# Editing a minibinder against a bacterial BMC domain-containing protein

Target sequence: MSSEAIGLIETKGLVAQIEASDAMLKAANVTLVDQIQIGGAFITTVIQGDIGSVRAAVDAGAAAASQIGELVGAHVIARPSEGLMANFI

Starting binder, 71 residues: SRAERSARALRRVGEQVERGELPVSEVRRKSREAGLPEELIDDVMEVLEGLSRSAAVIVLNIFANWIEELQ

Structure prediction before any mutation:
Amino acid sequence: MSSEAIGLIETKGLVAQIEASDAMLKAANVTLVDQIQIGGAFITTVIQGDIGSVRAAVDAGAAAASQIGELVGAHVIARPSEGLMANFI
Amino acid sequence: SRAERSARALRRVGEQVERGELPVSEVRRKSREAGLPEELIDDVMEVLEGLSRSAAVIVLNIFANWIEELQ
Repeated sequence: MSSEAIGLIETKGLVAQIEASDAMLKAANVTLVDQIQIGGAFITTVIQGDIGSVRAAVDAGAAAASQIGELVGAHVIARPSEGLMANFI
Repeated sequence: SRAERSARALRRVGEQVERGELPVSEVRRKSREAGLPEELIDDVMEVLEGLSRSAAVIVLNIFANWIEELQ
């Protein structure tokens, strides 16, 4: 079953990402989908869940990352509407 | 299918961004050239604004995965 939203938290540094990821998973019923390091010290964690849970998790993770280290960005991405998706059938 | 073609196009664009061959500012143009629907391109670009290059690559792959789930 597909989830309704994706959340992303990008940090500079592993320590901030560990704290952000821990906070996200504790704050709401979300699933960690992926954790990606693209170049240098930048790490992005991706979570999935319903929109409300993802919003709560991302808010908590962003707060934790900001307290510990460098938060680069935090984003919530809602699954496109059924009307838009129907254009691909 | 149309969904499969759109997903492949998004992943190809994401690979170009990841390799440094395509700046994020050019994603709209490249996506249009690849034949992606304008409505999808609009949604993708709204999310990409303000993202780092690495986050942009992740987003492009997420949209591709969502499109493939239509099949």

All structures and binding effects described here are computed predictions, not measurements.

## R2Q/L51Y/S54H

If R2Q/L51Y/S54H is made, the binder is predicted to bind worse. In the starting design, Arg2 grazes the target's Phe88, Leu51 rests against its His75, and Ser54 meets its Ile38 and hydrogen-bonds to its Glu10. The variant cannot be placed reliably, so crowding by the new rings is only a possibility. The starting design remains the current lead.

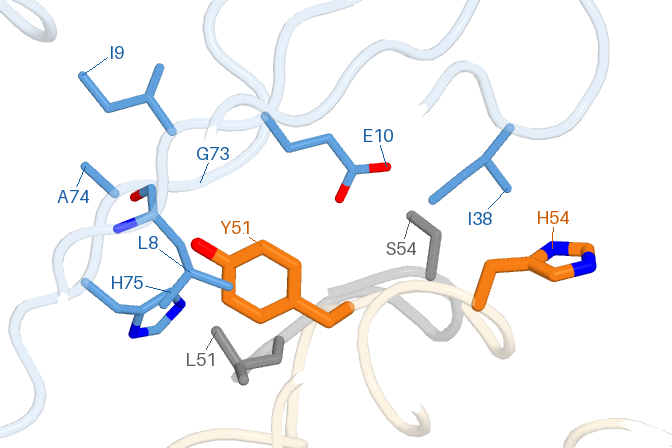
L51Y and S54H near the target's Glu10, Ile38 and His75, with old side chains gray, new ones orange and target residues blue. Dashes in these pictures mark polar contacts in a single prediction; a bond that most other predictions lack is treated as absent in the text.

## V13I/V47S/N65D

V13I/V47S/N65D renders the modelled binder stickier toward the target. Ser47, in helix 3, touches the target's Ile77 as valine did, while positions 13 and 65 make no lasting contact before or after. The binder's Leu40 now reaches the target's Leu84, and its Val59 reaches Leu8. A subtle reseating may explain the gain, and all three edits are kept.

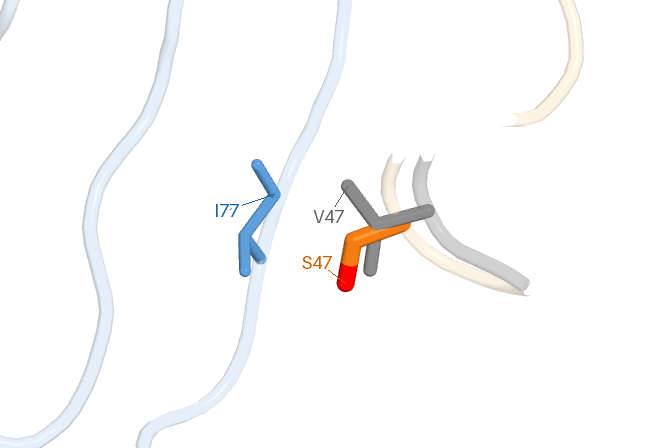
V47S beside the target's Ile77.

## S54N/F63Y

Once S54N/F63Y is introduced, the predicted interaction strengthens. Both edits lie in helix 4. Asn54 retains serine's contact with the target's Ile38, and Tyr63 stays against the target's Pro80 but leaves Ile77. These contacts do not explain the improvement. The variant becomes the current lead.

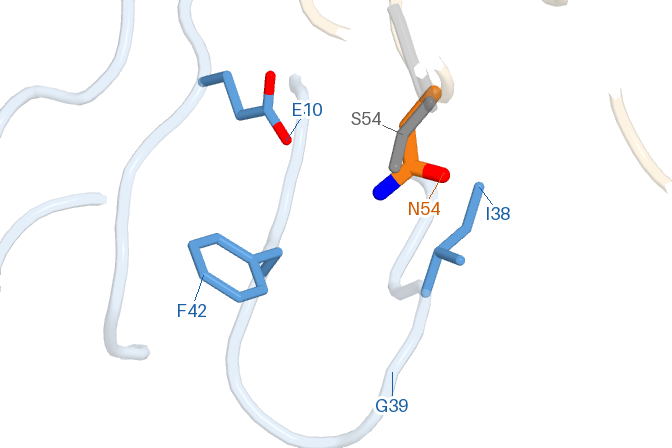
S54N among the target's Glu10, Ile38 and Phe42.

## S6T/E39L/V59A

In this model, S6T/E39L/V59A appears to leave the binder better at binding. Glu39 only brushed the target's Leu84 and Asn87, whereas Leu39 lies against Asn87 and Phe88, a plausible fit for a nonpolar side chain. Thr6 and Ala59 make lighter contact than their predecessors.

The binder's Arg2 and Ala3 also reach the target's Ile89, and Asp43 meets Phe88. This may outweigh losing Arg2's hydrogen bond to the target's Asn87 backbone and Tyr63's contact with its Pro80. All three edits carry forward.

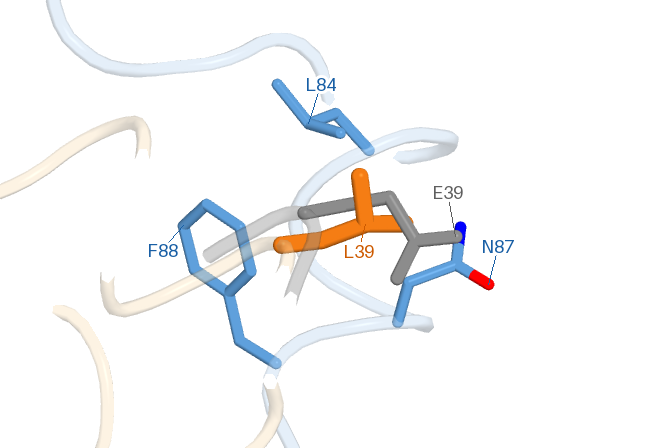
E39L with the target's Leu84, Asn87 and Phe88.

## E18W/S47V/L70E

Relative to the current lead, E18W/S47V/L70E greatly weakens the predicted association, and no dependable complex emerges. The binder's Glu18 had no stable contact, and Val47 restores the starting residue. Leu70 lay against the target's Met85 and Ile89, so a charge on that nonpolar patch is a plausible cause. The edits are dropped.

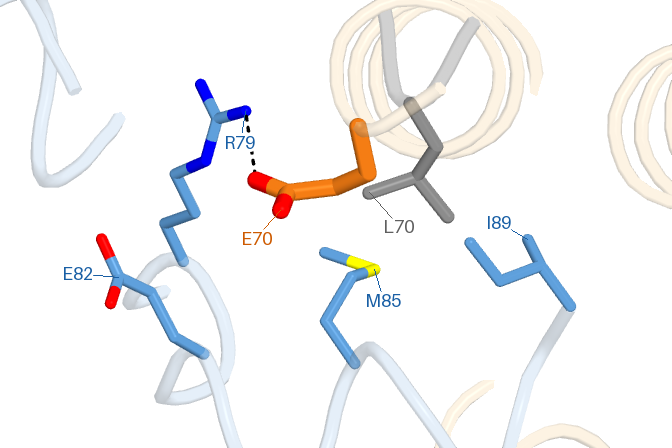
L70E near the target's Arg79, Met85 and Ile89.

## L51D/Y63T/E69H

With L51D/Y63T/E69H, the binder is expected to bind far worse. Leu51 leaves the target's His75, Tyr63 gives up its place against Ile77, and the salt bridge from Glu69 to the target's Arg79 disappears. None of the replacements finds a lasting partner, and the binder shifts position. Packing and charge pairing are lost together, so their effects cannot be separated. The current lead stands.

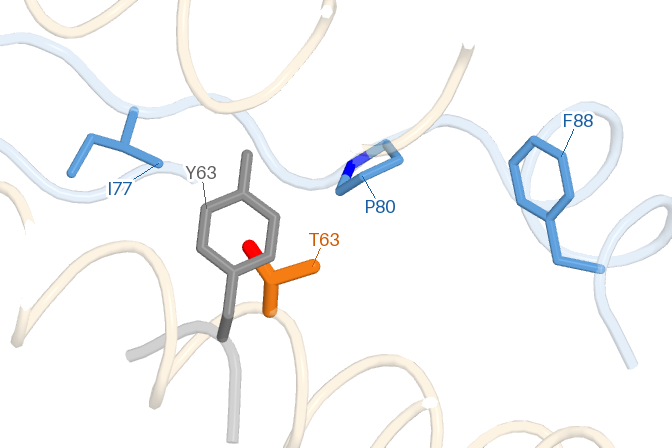
Y63T with the target's Ile77, Pro80 and Phe88.

## L39G/L51M/A55L

L39G/L51M/A55L makes the binder stickier in the prediction. Ala55 only skimmed the target's Leu8 and Glu10, but Leu55 settles against both and extends to Thr44 and Gly73. In the preceding loop, flexible Met51 keeps the target's His75 and adds Ile77.

Fuller coverage of these strands probably outweighs the loss at Gly39, which merely grazes the target's Phe88. This variant becomes the current lead.

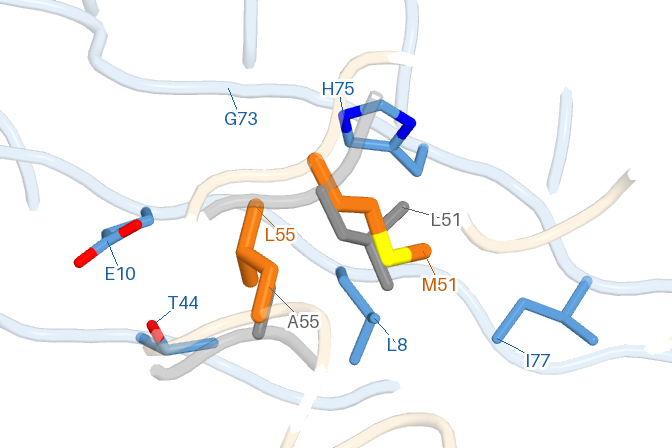
A55L and L51M with the target's Leu8, Glu10, Thr44, Gly73, His75 and Ile77.

## P37H/L55W

When P37H/L55W is introduced, the computed interaction weakens sharply. His37 preserves proline's contact with the target's Phe88. Trp55 touches the target's Leu8 and His75 but abandons Glu10, Thr44 and Gly73, and the binder's Ser52 and Asn54 lose their hydrogen bonds to Glu10. The indole may be too bulky to let these polar neighbors approach. Neither edit is kept.

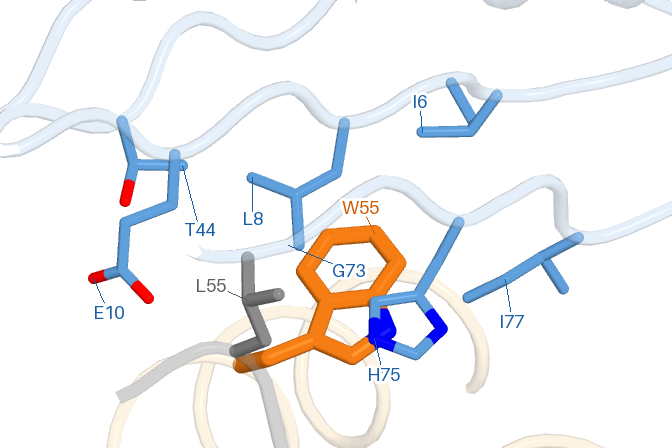
L55W among the target's Leu8, Glu10, Thr44 and His75.

## D43F/L55N/W66Y

D43F/L55N/W66Y appears to leave the modelled binder much worse at binding. Phe43 trades the target's Phe88 for Pro80 and Leu84. Asn55 hydrogen-bonds to the target's Glu10 and Thr44 but covers less surface than leucine. Tyr66 keeps the target's Arg79 and Pro80 while losing Ile6, Ile77 and Ala78, which tryptophan's larger ring system reached. The new hydrogen bonds seem not to repay the lost packing, and the variant is set aside.

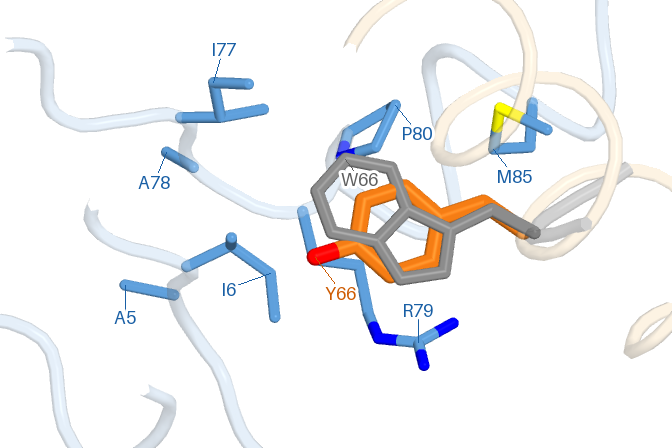
W66Y with the target's Ile6, Ile77, Ala78, Arg79 and Pro80.

## S47D/N54S/I58V

Against the current lead, S47D/N54S/I58V greatly weakens the predicted association. Asp47 still touches the target's Ile77, but now sets a charge beside it. Ser54 preserves asparagine's contacts with the target's Glu10 and Ile38. The shorter Val58 meets the target's Leu8 instead of Ile36 and Thr44. Either the charge or the shortened reach could be responsible, and the edits are discarded.

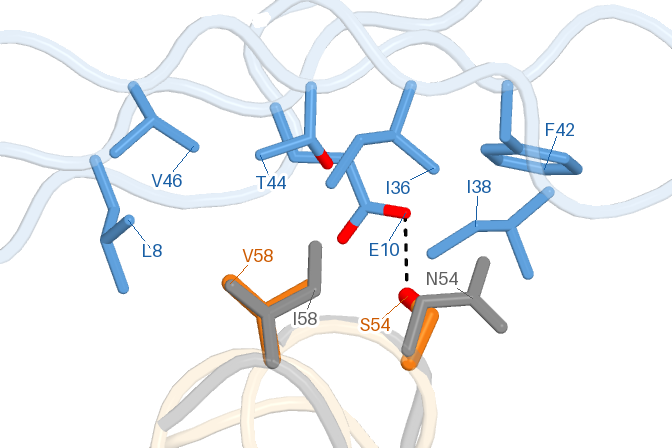
I58V and N54S near the target's Leu8, Glu10, Ile36, Ile38 and Thr44.

## L40R/G50F/L70Y

If L40R/G50F/L70Y is made, predicted binding is far worse, with no trustworthy placement on the target. Previously, Leu40 rested on the target's Phe88, Gly50 brushed its His75, and Leu70 met its Met85 and Ile89. Larger side chains could crowd these sites, and replacing glycine could strain the binder's loop. The current lead is unchanged.

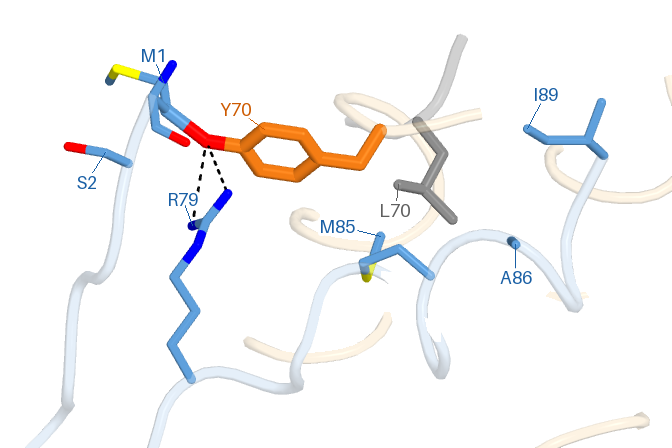
L70Y near the target's Met85, Ala86 and Ile89.

## A3I/I67V

A3I/I67V renders the modelled binder about as sticky as before. Ile3 touches the target's Ile89 more lightly than alanine did. Ile67 lay against the target's Phe88 and Ile89, whereas Val67 only skims Met85 and Ile89. These contacts seem to tolerate some loosening, but the variant does not displace the current lead.

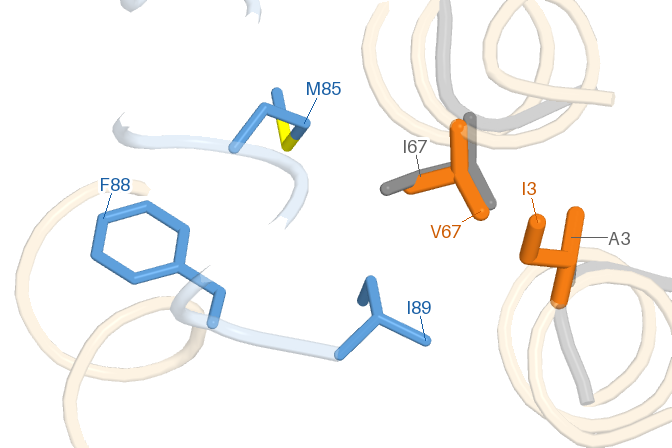
I67V and A3I with the target's Met85, Phe88 and Ile89.

## L40Y/E49L/W66Y

Once L40Y/E49L/W66Y is introduced, the predicted interaction weakens greatly. Tyr40 maintains contact with the target's Phe88, and position 49 still only grazes its His75. Tyr66 again loses the target's Ile6, Ile77 and Ala78. The same loss with different accompanying edits suggests that tryptophan's breadth matters, although W66Y is not tested alone. The edits are dropped.

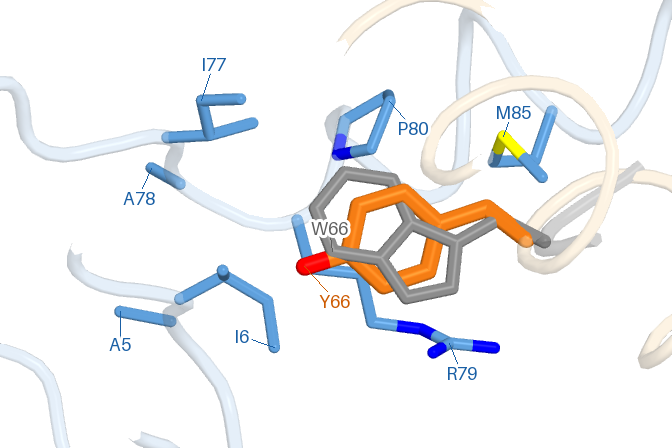
W66Y among the target's Ile6, Ile77, Arg79 and Pro80.

## S47W/M51Q/W66E

In this model, S47W/M51Q/W66E leaves the binder far worse at binding, and its position is uncertain. All three original side chains touched the target's Ile77. Adding bulk at 47, polarity at 51 and charge at 66 may disrupt the nonpolar packing around it. The current lead stays.

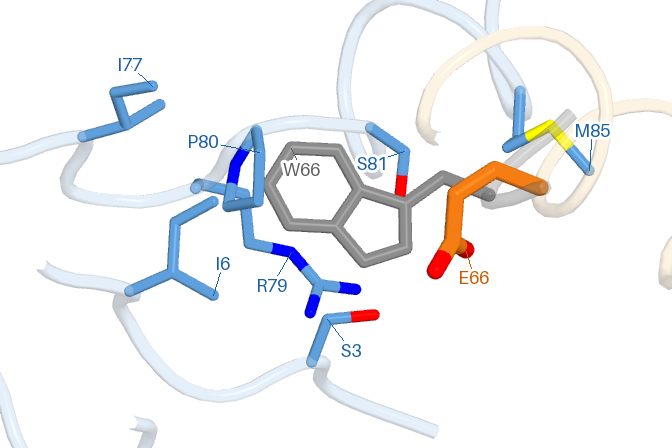
W66E near the target's Ile6, Ile77, Arg79 and Pro80.

## P37R/M51H/A59E

Relative to the current lead, P37R/M51H/A59E markedly weakens the computed association. Arg37 keeps the target's Phe88 and hydrogen-bonds to its Ile89 backbone. His51 and Glu59 both hydrogen-bond to the target's His75, but His51 gives up Ile77, and Glu59 presses a charge against Leu8 and Ile77.

The binder's Leu55 also loses the target's Thr44 and Gly73. Burying polar groups while disturbing packing probably costs more than the new bonds return, and the edits are not retained.

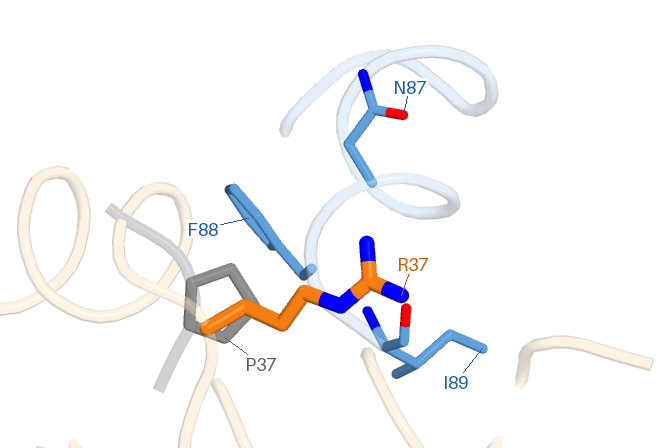
P37R beside the target's Asn87, Phe88 and Ile89.

## Y63A/E69S/L70V

With Y63A/E69S/L70V, the binder is expected to bind much worse. Ala63 cannot reach the target's Ile77 as tyrosine did, and Ser69 replaces the salt bridge to its Arg79 with a hydrogen bond. Val70 still meets the target's Met85 and Ile89, perhaps less snugly. Shortening these helix 4 side chains together appears costly, so the current lead stands.

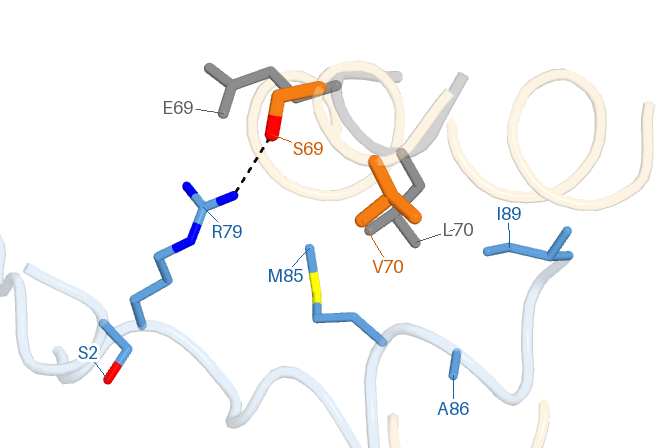
L70V and E69S near the target's Arg79, Met85 and Ile89.

## L55W/I62L

L55W/I62L makes the binder far less sticky in the prediction, and no reliable bound arrangement results. Leu55 fitted among the target's Leu8, Glu10, Thr44 and Gly73, while Ile62 rested on its Ile6. As in P37H/L55W, tryptophan may overfill the site, though the altered branching at 62 could contribute. Neither edit is kept.

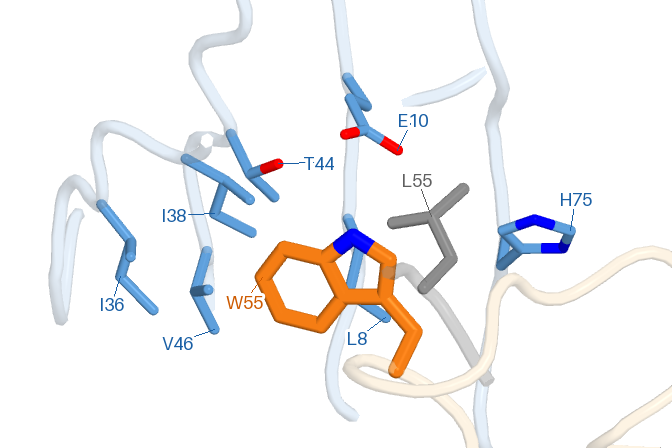
L55W near the target's Leu8, Glu10, Thr44 and His75.

## What the target wants from a binder

The best design overall is the L39G/L51M/A55L variant, predicted to bind far better than the start, with a confidently modelled interface. Its cumulative edits are S6T/V13I/E39G/V47S/L51M/S54N/A55L/V59A/F63Y/N65D.

Final binder: SRAERTARALRRIGEQVERGELPVSEVRRKSREAGLPEGLIDDVMESLEGMSRNLAVIALNIYADWIEELQ

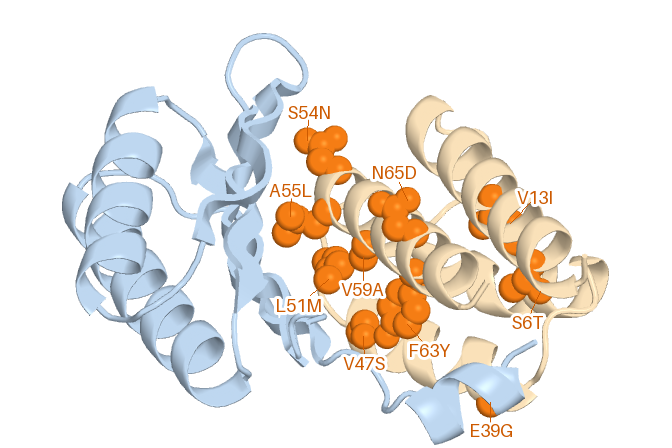
The final complex, with the target pale blue, the binder pale orange and side chains that differ from the start as orange spheres.

The predictions favor a well-fitted nonpolar face on helix 4, although edits were always tested in groups. Leu55, Ile58 and Ile62 cover the target's strands around Leu8, Ile36 and Ile6, and broad, aromatic Trp66 spans Ile6 and Ile77 through Pro80. Small Ser47, flexible Met51 and aromatic Tyr63 surround the target's Ile77. The binder's Pro37, Leu40 and Leu70 supply nonpolar partners for the target's Phe88, Met85 and Ile89, while positions 3 and 67 allow some latitude.

The favored polar contacts are hydrogen bonds from Ser52 and Asn54 to the target's Glu10, and a salt bridge from acidic Glu69 to its Arg79. The predictions argue against tryptophan at binder position 55, smaller side chains at 63 or 66, new charges against nonpolar patches, and hydrogen bonds gained at the expense of packing.